# Reading the interface of a minibinder for a halobacterial RiPP protein

The target is a CGCGG family rSAM-modified RiPP protein from Halobacteria, or possibly one domain of it: MTTDSRPADHDRETPDSATDRVHDTSWSANLEHPRHAADRDLVVSEAVAAVEHTTAGHHVNLVTHGDHGHPETYLYDALAERFDGVAYEYVEQCGCGGHVTRVYVE

The starting binder has 69 residues: SAFTFTLEEKLEIFRAILEENGKDPAMAAHKFHRFIREVAGDAITEEEEDQIVNEYMDDFRAVIEEAQQ

Computed backbone of the complex, before any changes:
Amino acid sequence: MTTDSRPADHDRETPDSATDRVHDTSWSANLEHPRHAADRDLVVSEAVAAVEHTTAGHHVNLVTHGDHGHPETYLYDALAERFDGVAYEYVEQCGCGGHVTRVYVE
Amino acid sequence: SAFTFTLEEKLEIFRAILEENGKDPAMAAHKFHRFIREVAGDAITEEEEDQIVNEYMDDFRAVIEEAQQ
């Protein structure tokens, strides 16, 4: 069966991003794009979205842009404020300079 | 184009990354994403980068399942 995928010319939905899709397995959220370097609030909002879209029983690795420093200084309070009882741990600073925090969703 | 790999090349790269990261699929996917970014540099947008990774996730799933047996 062949389908002709024609985009709507003038009613474009917000494009799906990885943090807006439900993930049924453990995954990593890339929060170190150039737009993230420019906007720490965007890092926080997308980190929250990533956790919200991770299925119970799985984890998400939040890879935050290194220009914002260690995520404990700005991200972990936001996670604790939004999610009661969510377990997380700092994993590493990867060779890319980004900081990896693993969040376990129960 | 500035970035072209065959499917077989991408799978071999991903398998190597998987082994380097304790066969942890979530970390391997992240490191593969970083590899794509390093090779492509400014030649692709963030959306194009995500699309390339997403196009191969089903194929990576098979490699992951093999590694976990």

The target site includes a strand surface (W27, S28, N30, H59, N61, V63, E92, C94, R102) and a stretch running from loop into helix (E32, H33, P34, R35). The binder engages it mainly through helices 2 and 3.

Every structure and outcome here is a computed prediction, untested by experiment. Each mutant is built on, and compared with, the best design so far, called the parent. Replacements are always in the binder.

## A26D and H33R

Problem: In helix 2, A26 rests against target S26 and W27, and its backbone hydrogen-bonds to target S28. Binder H33 touches target N30. Can this mutant out-bind the parent?

Solution: No, it is predicted to fall short. No reliable pose emerges, though aspartate may be costly to bury where alanine sits.

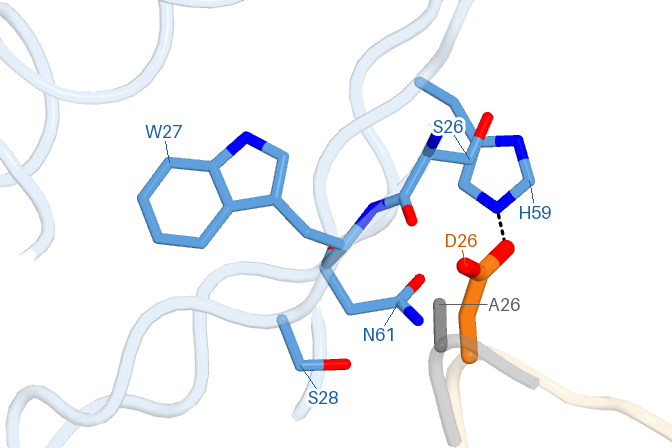
A26D is shown with the old side chain gray, the new one orange, and target residues including S26, W27 and S28 blue. Throughout, dashed lines are the polar contacts of just the one model drawn; the text counts only contacts that most of the models share.

## A26V, H30I, R34K and E46I

Problem: Besides A26, this changes H30 and R34, which touch target V63 and C96 respectively, and helix 3's E46, which salt-bridges target R35. Is it an upgrade or a downgrade?

Solution: A predicted downgrade. Its placement is uncertain, but the β-branched valine and isoleucines may suit these helices poorly, and I46 cannot form a salt bridge.

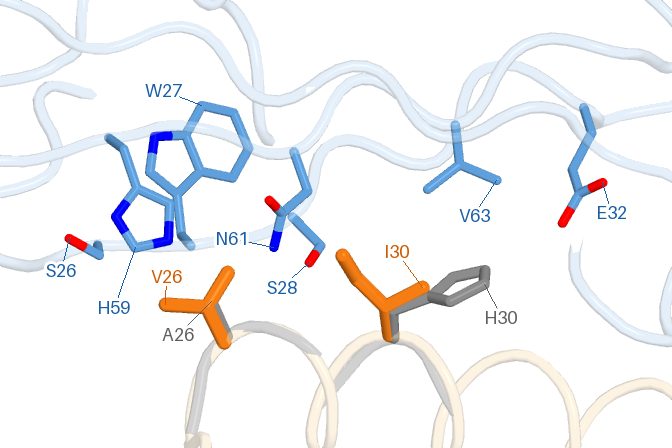
A26V and H30I are overlaid on the parent's pose near target W27, S28 and V63.

## D24A and E46A

Problem: Loop residue D24 pairs with target R102, and E46 with target R35. Do alanines here strengthen, weaken or preserve binding?

Solution: They weaken it, by this estimate. No dependable pose is found, plausibly because both target arginines lose their acidic partners.

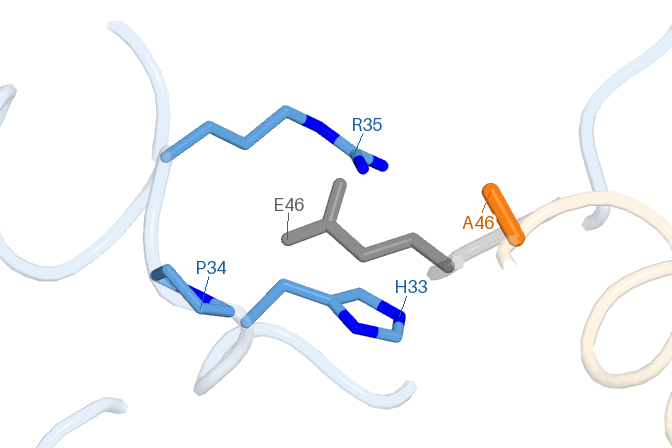
E46A is overlaid on the parent's pose beside target H33, P34 and R35.

## H30Y and Q51R

Problem: H30 leans on target V63, while Q51 in helix 3 makes no lasting contact. Would this mutant bind any differently?

Solution: Yes, more strongly in the prediction, and it becomes the parent. In a shifted pose, Y30 touches target S28, N30 and V63 and hydrogen-bonds to N30 and E32. Tyrosine's reach and hydroxyl may help, although Q51R could also contribute.

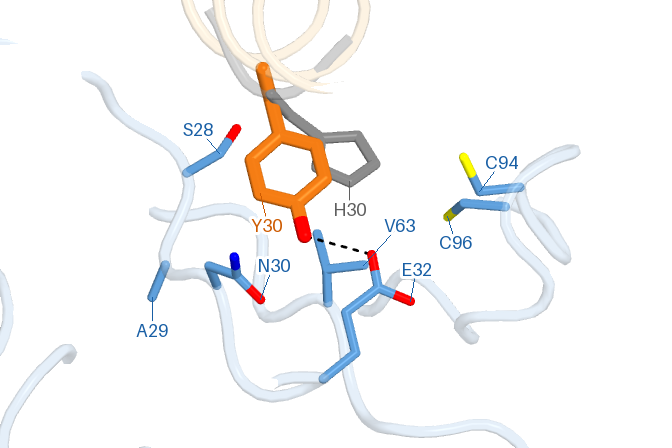
H30Y appears among target S28, N30, E32 and V63.

## A29E and Y30H

Problem: A29 in helix 2 has no regular partner, while Y30 hydrogen-bonds to target N30 and E32. If the budget covers only improved binders, does this mutant qualify?

Solution: It qualifies; predicted binding goes up, and both replacements carry forward. The pose shifts, E29 hydrogen-bonds to the backbone of target S28, and H30 keeps only target V63. Binder H33 and R34 regain their starting partners. Together, these gains may outweigh the lost tyrosine contacts.

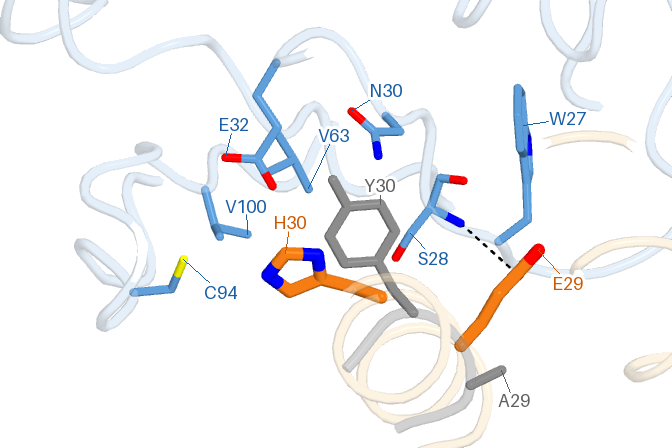
Y30H and A29E appear near target W27, S28, N30 and V63.

## A26R and E29M

Problem: A26 nestles against target S26, W27 and H59, and E29 bonds to target S28. Can this mutant out-bind the parent?

Solution: No, it is predicted to fall far short, with no trustworthy pose. Arginine probably crowds alanine's niche, and methionine cannot reproduce the carboxylate's hydrogen bond.

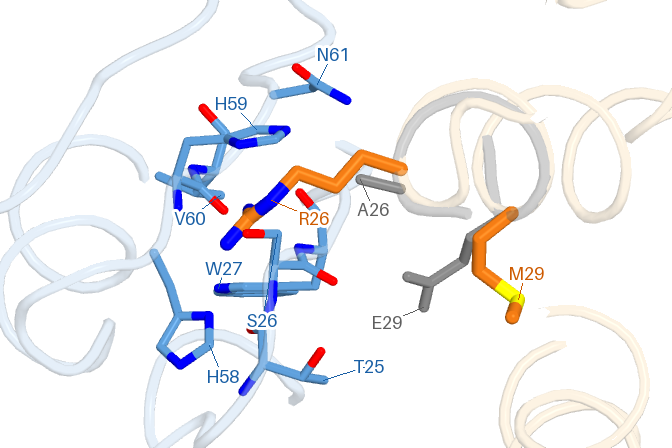
A26R and E29M are overlaid on the parent's pose near target S26, W27 and H59.

## D24N and D50R

Problem: D24 salt-bridges target R102, and D50 in helix 3 hydrogen-bonds to target H33. Is this an upgrade or a downgrade?

Solution: A large predicted downgrade. The binder cannot be placed reliably. Asparagine lacks the charge for the salt bridge, and R50 may be repelled by nearby target R35.

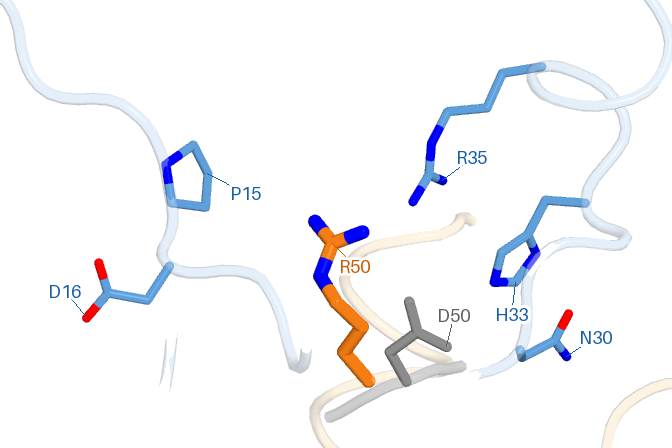
D50R is overlaid on the parent's pose near target P15, H33 and R35.

## A26N, M27Q, E29K and E49D

Problem: A26 and E29 bond to target S28, M27 grazes the target's strands, and E49 lies against target H33. Is binding strengthened, weakened or preserved?

Solution: Greatly weakened, by this estimate. The binder moves, with N26 reaching target Q93 and C94, K29 pairing with target E92, and D49 bonding to target N30. These contacts apparently cannot repay the salt bridges lost by binder D24 and K31.

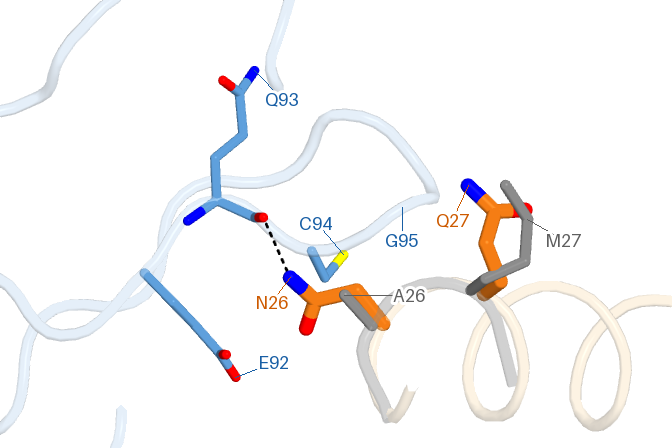
A26N and M27Q appear in the mutant's pose near target E92, Q93 and C94.

## A26V, R34L, E46K and E47Y

Problem: A26 sits against target W27, R34 pairs with target E32, and E46 with target R35. E47 has no consistent partner. Would this mutant bind any differently?

Solution: Yes, it is expected to bind far more weakly. No clear pose results. Leucine cannot keep the salt bridge, and lysine probably repels target R35.

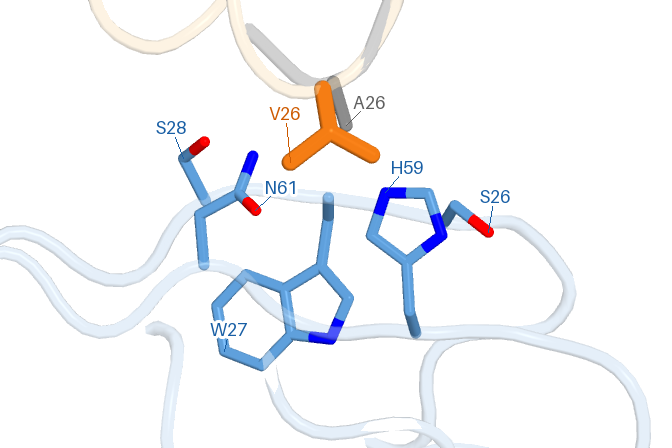
A26V is overlaid on the parent's pose beside target S26, W27 and H59.

## E46M and E49A

Problem: E46 touches target H33 and P34 and bonds with R35, while E49 also touches target H33. Does this mutant qualify as an improvement?

Solution: It doesn't; predicted binding goes down. M46 lies against target E32 and H33 but lets go of R35, and A49 loses contact. Nonpolar packing seems a poor substitute for the charge pair.

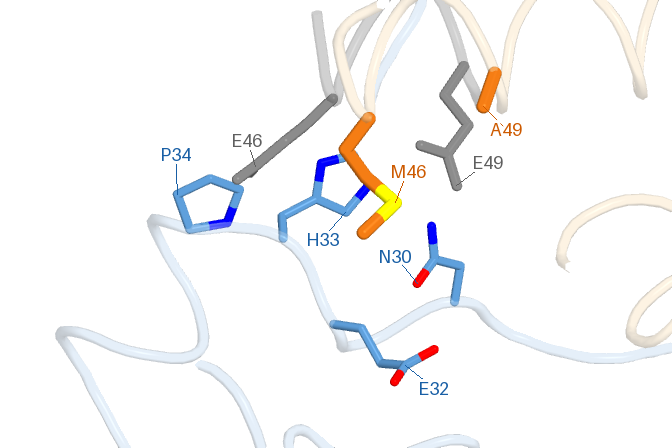
E46M and E49A appear in the mutant's pose near target E32, H33 and P34.

## D24T and E47D

Problem: D24 pairs with target R102, whereas E47 holds nothing steadily. Can this mutant out-bind the parent?

Solution: No, its computed binding falls far short, and its pose is unresolved. Losing the charge at position 24 is a likelier cause than the conservative E47D, though neither is tested alone.

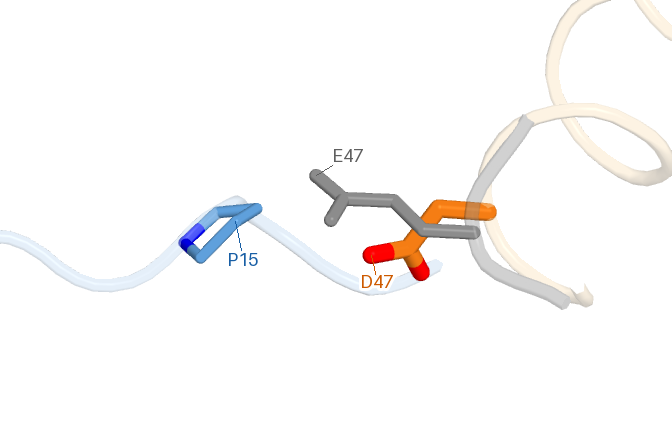
E47D is overlaid on the parent's pose near target P15.

## H33Q, I44L, E46D and A62E

Problem: Binder H33 hydrogen-bonds to target N30, and E46 pairs with target R35. I44 (loop) and A62 (helix 3) lack stable contacts. Is this an upgrade or a downgrade?

Solution: A predicted upgrade, and the new parent. Q33 hydrogen-bonds to the backbone of target S28, D46 keeps the salt bridge, and E29 now touches target W27. A firmer hold on that strand may explain the gain, but no single replacement can be credited.

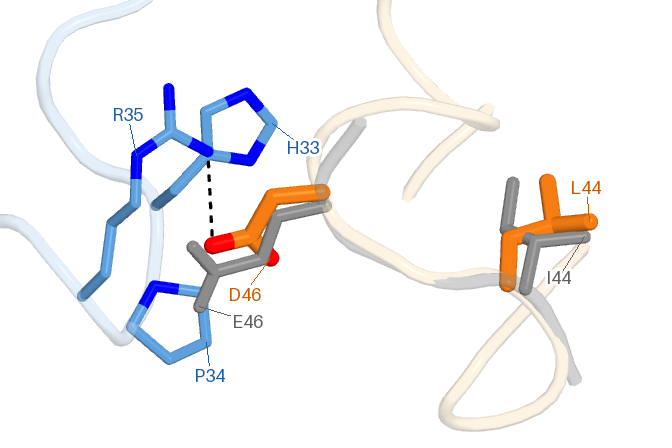
E46D and I44L appear in the mutant's pose with target H33, P34 and R35.

## F3K and M27K

Problem: F3, in the opening loop, has no lasting target contact, and M27 only brushes target residues including E92, V100 and R102. Do these lysines strengthen, weaken or preserve binding?

Solution: They weaken it sharply, by this estimate. Neither finds a partner, and binder K31 and R34 lose their salt bridges. Positive charge near target R102 may be unwelcome, or losing F3 may loosen the fold.

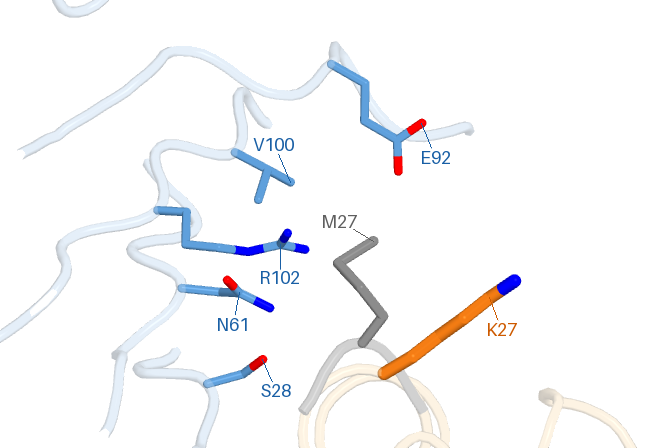
M27K appears near target N61, E92, V100 and R102.

## F5I, R34E, E49A and D50G

Problem: R34 pairs with target E32, and E49 and D50 hydrogen-bond to target H33. Loop residue F5 has no regular target partner. Would this mutant bind any differently?

Solution: Yes, far more weakly, as modelled. The pose shifts, E34 sits near like-charged target E32, and A49 and G50 lose contact. Repulsion, lost bonds and a helix-loosening glycine could all contribute.

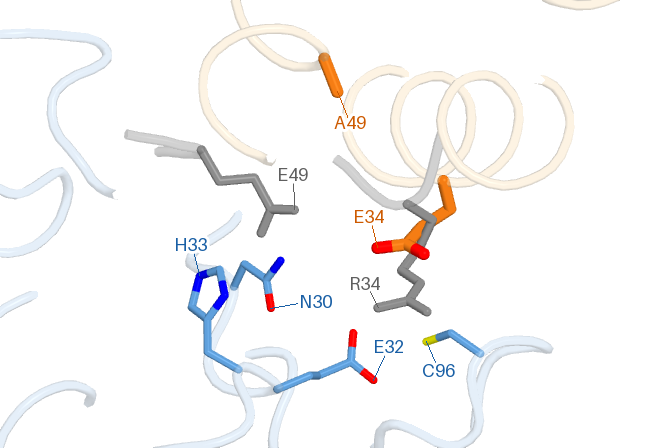
R34E and E49A appear with target E32, H33 and C96.

## A26V and E29R

Problem: A26 and E29 both touch target W27 and hydrogen-bond to target S28. Does this mutant earn a place in a budget reserved for improvements?

Solution: It doesn't; predicted binding drops steeply. In a shifted pose, V26 still touches target S26 and W27, but binder positions 26, 29 and 33 all lose their bonds to target S28. Valine's bulk or the charge reversal may dislodge helix 2.

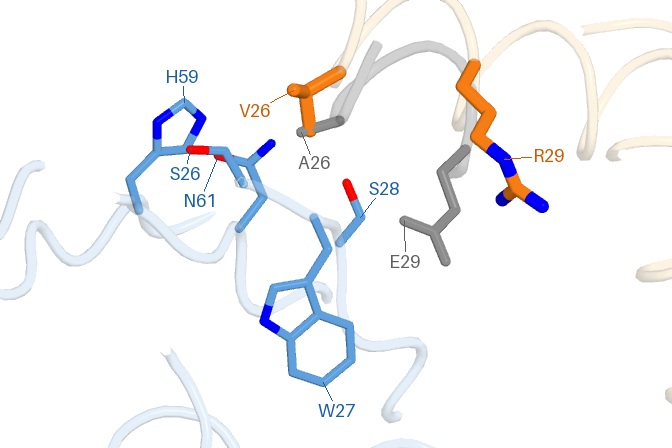
A26V and E29R appear beside target S26, W27 and S28.

## K10L and L11K

Problem: K10 and L11, neighbours in helix 1, make no sustained contact with the target. Can a mutant that swaps them out-bind the parent?

Solution: Yes, it can, by a wide predicted margin, and it becomes the parent. Neither new residue engages the target steadily, so contacts do not explain the gain. The swap might improve the binder's own packing.

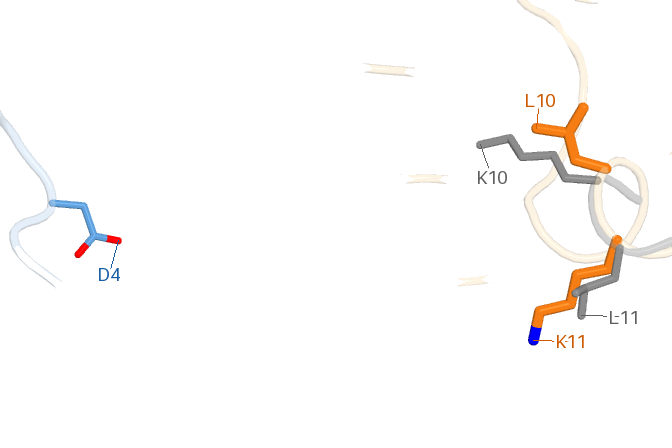
K10L and L11K are shown with target D4.

## D50R and D58E

Problem: D50 touches target A18, hydrogen-bonds to target H33 and salt-bridges target R35. D58, further along helix 3, has no stable partner. Is this an upgrade or a downgrade?

Solution: A large predicted downgrade. R50 touches target P15 instead, the pose shifts, and E29 loses target W27 and S28. As with the earlier D50R mutant, positive charge seems ill suited beside target R35.

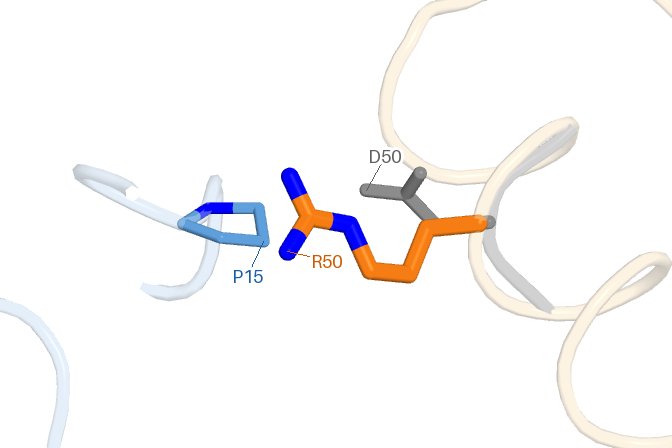
D50R appears in the mutant's pose beside target P15.

## H30T and Q33S

Problem: H30 rests on target V63 and C94, and Q33 bonds to the backbone of target S28. Do smaller side chains strengthen, weaken or preserve binding?

Solution: They weaken it greatly, by this estimate. T30 bonds to target S28 and N61, S33 merely skims target N30, and A26 loses its backbone bond as the pose shifts. The shorter side chains probably cannot span the original gaps.

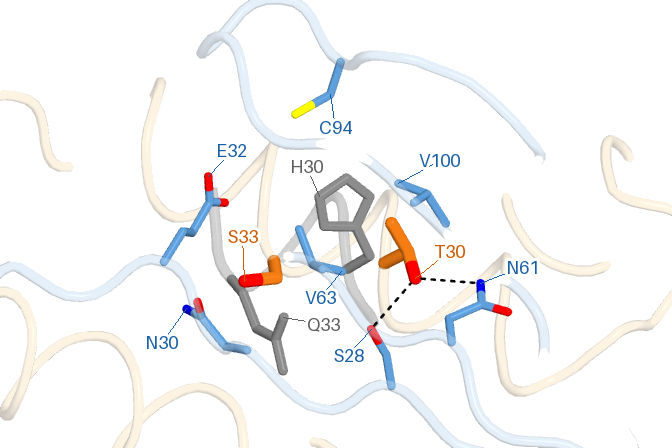
H30T and Q33S appear among target S28, N30, N61 and V63.

## What this target wants

The best design is the K10L and L11K mutant, which inherits A29E, H33Q, I44L, E46D, Q51R and A62E: SAFTFTLEELKEIFRAILEENGKDPAMAEHKFQRFIREVAGDALTDEEEDRIVNEYMDDFREVIEEAQQ

Its interface is modelled with confidence, and it is predicted to bind far better than the starting design.

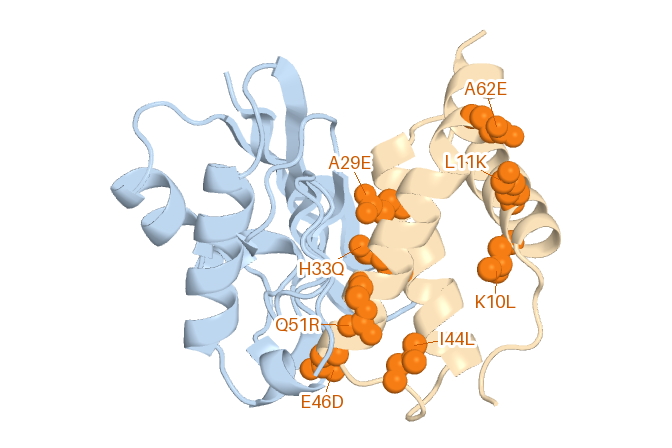
The final complex shows the target in pale blue, the binder in pale orange, and side chains that differ from the start as orange spheres.

In helix 2, the predictions favor a small residue at 26 against target S26, W27 and H59, with glutamate at 29 and glutamine at 33 reaching the backbone of target S28. Position 30 suits a ring, histidine or tyrosine, over target V63.

They also favor matched charges: binder D24 with target R102, K31 with target E92, and R34 with target E32. In helix 3, acids at 46, 49 and 50 suit the patch formed by target H33 and R35. Away from the interface, L10 with K11 is strongly favored.

Because replacements always come in groups, individual preferences remain inferences. The predictions argue against enlarging position 26, shortening 30 and 33 together, adding positive charge at 27 or 29, and neutralizing or reversing the acids that face the target's arginines.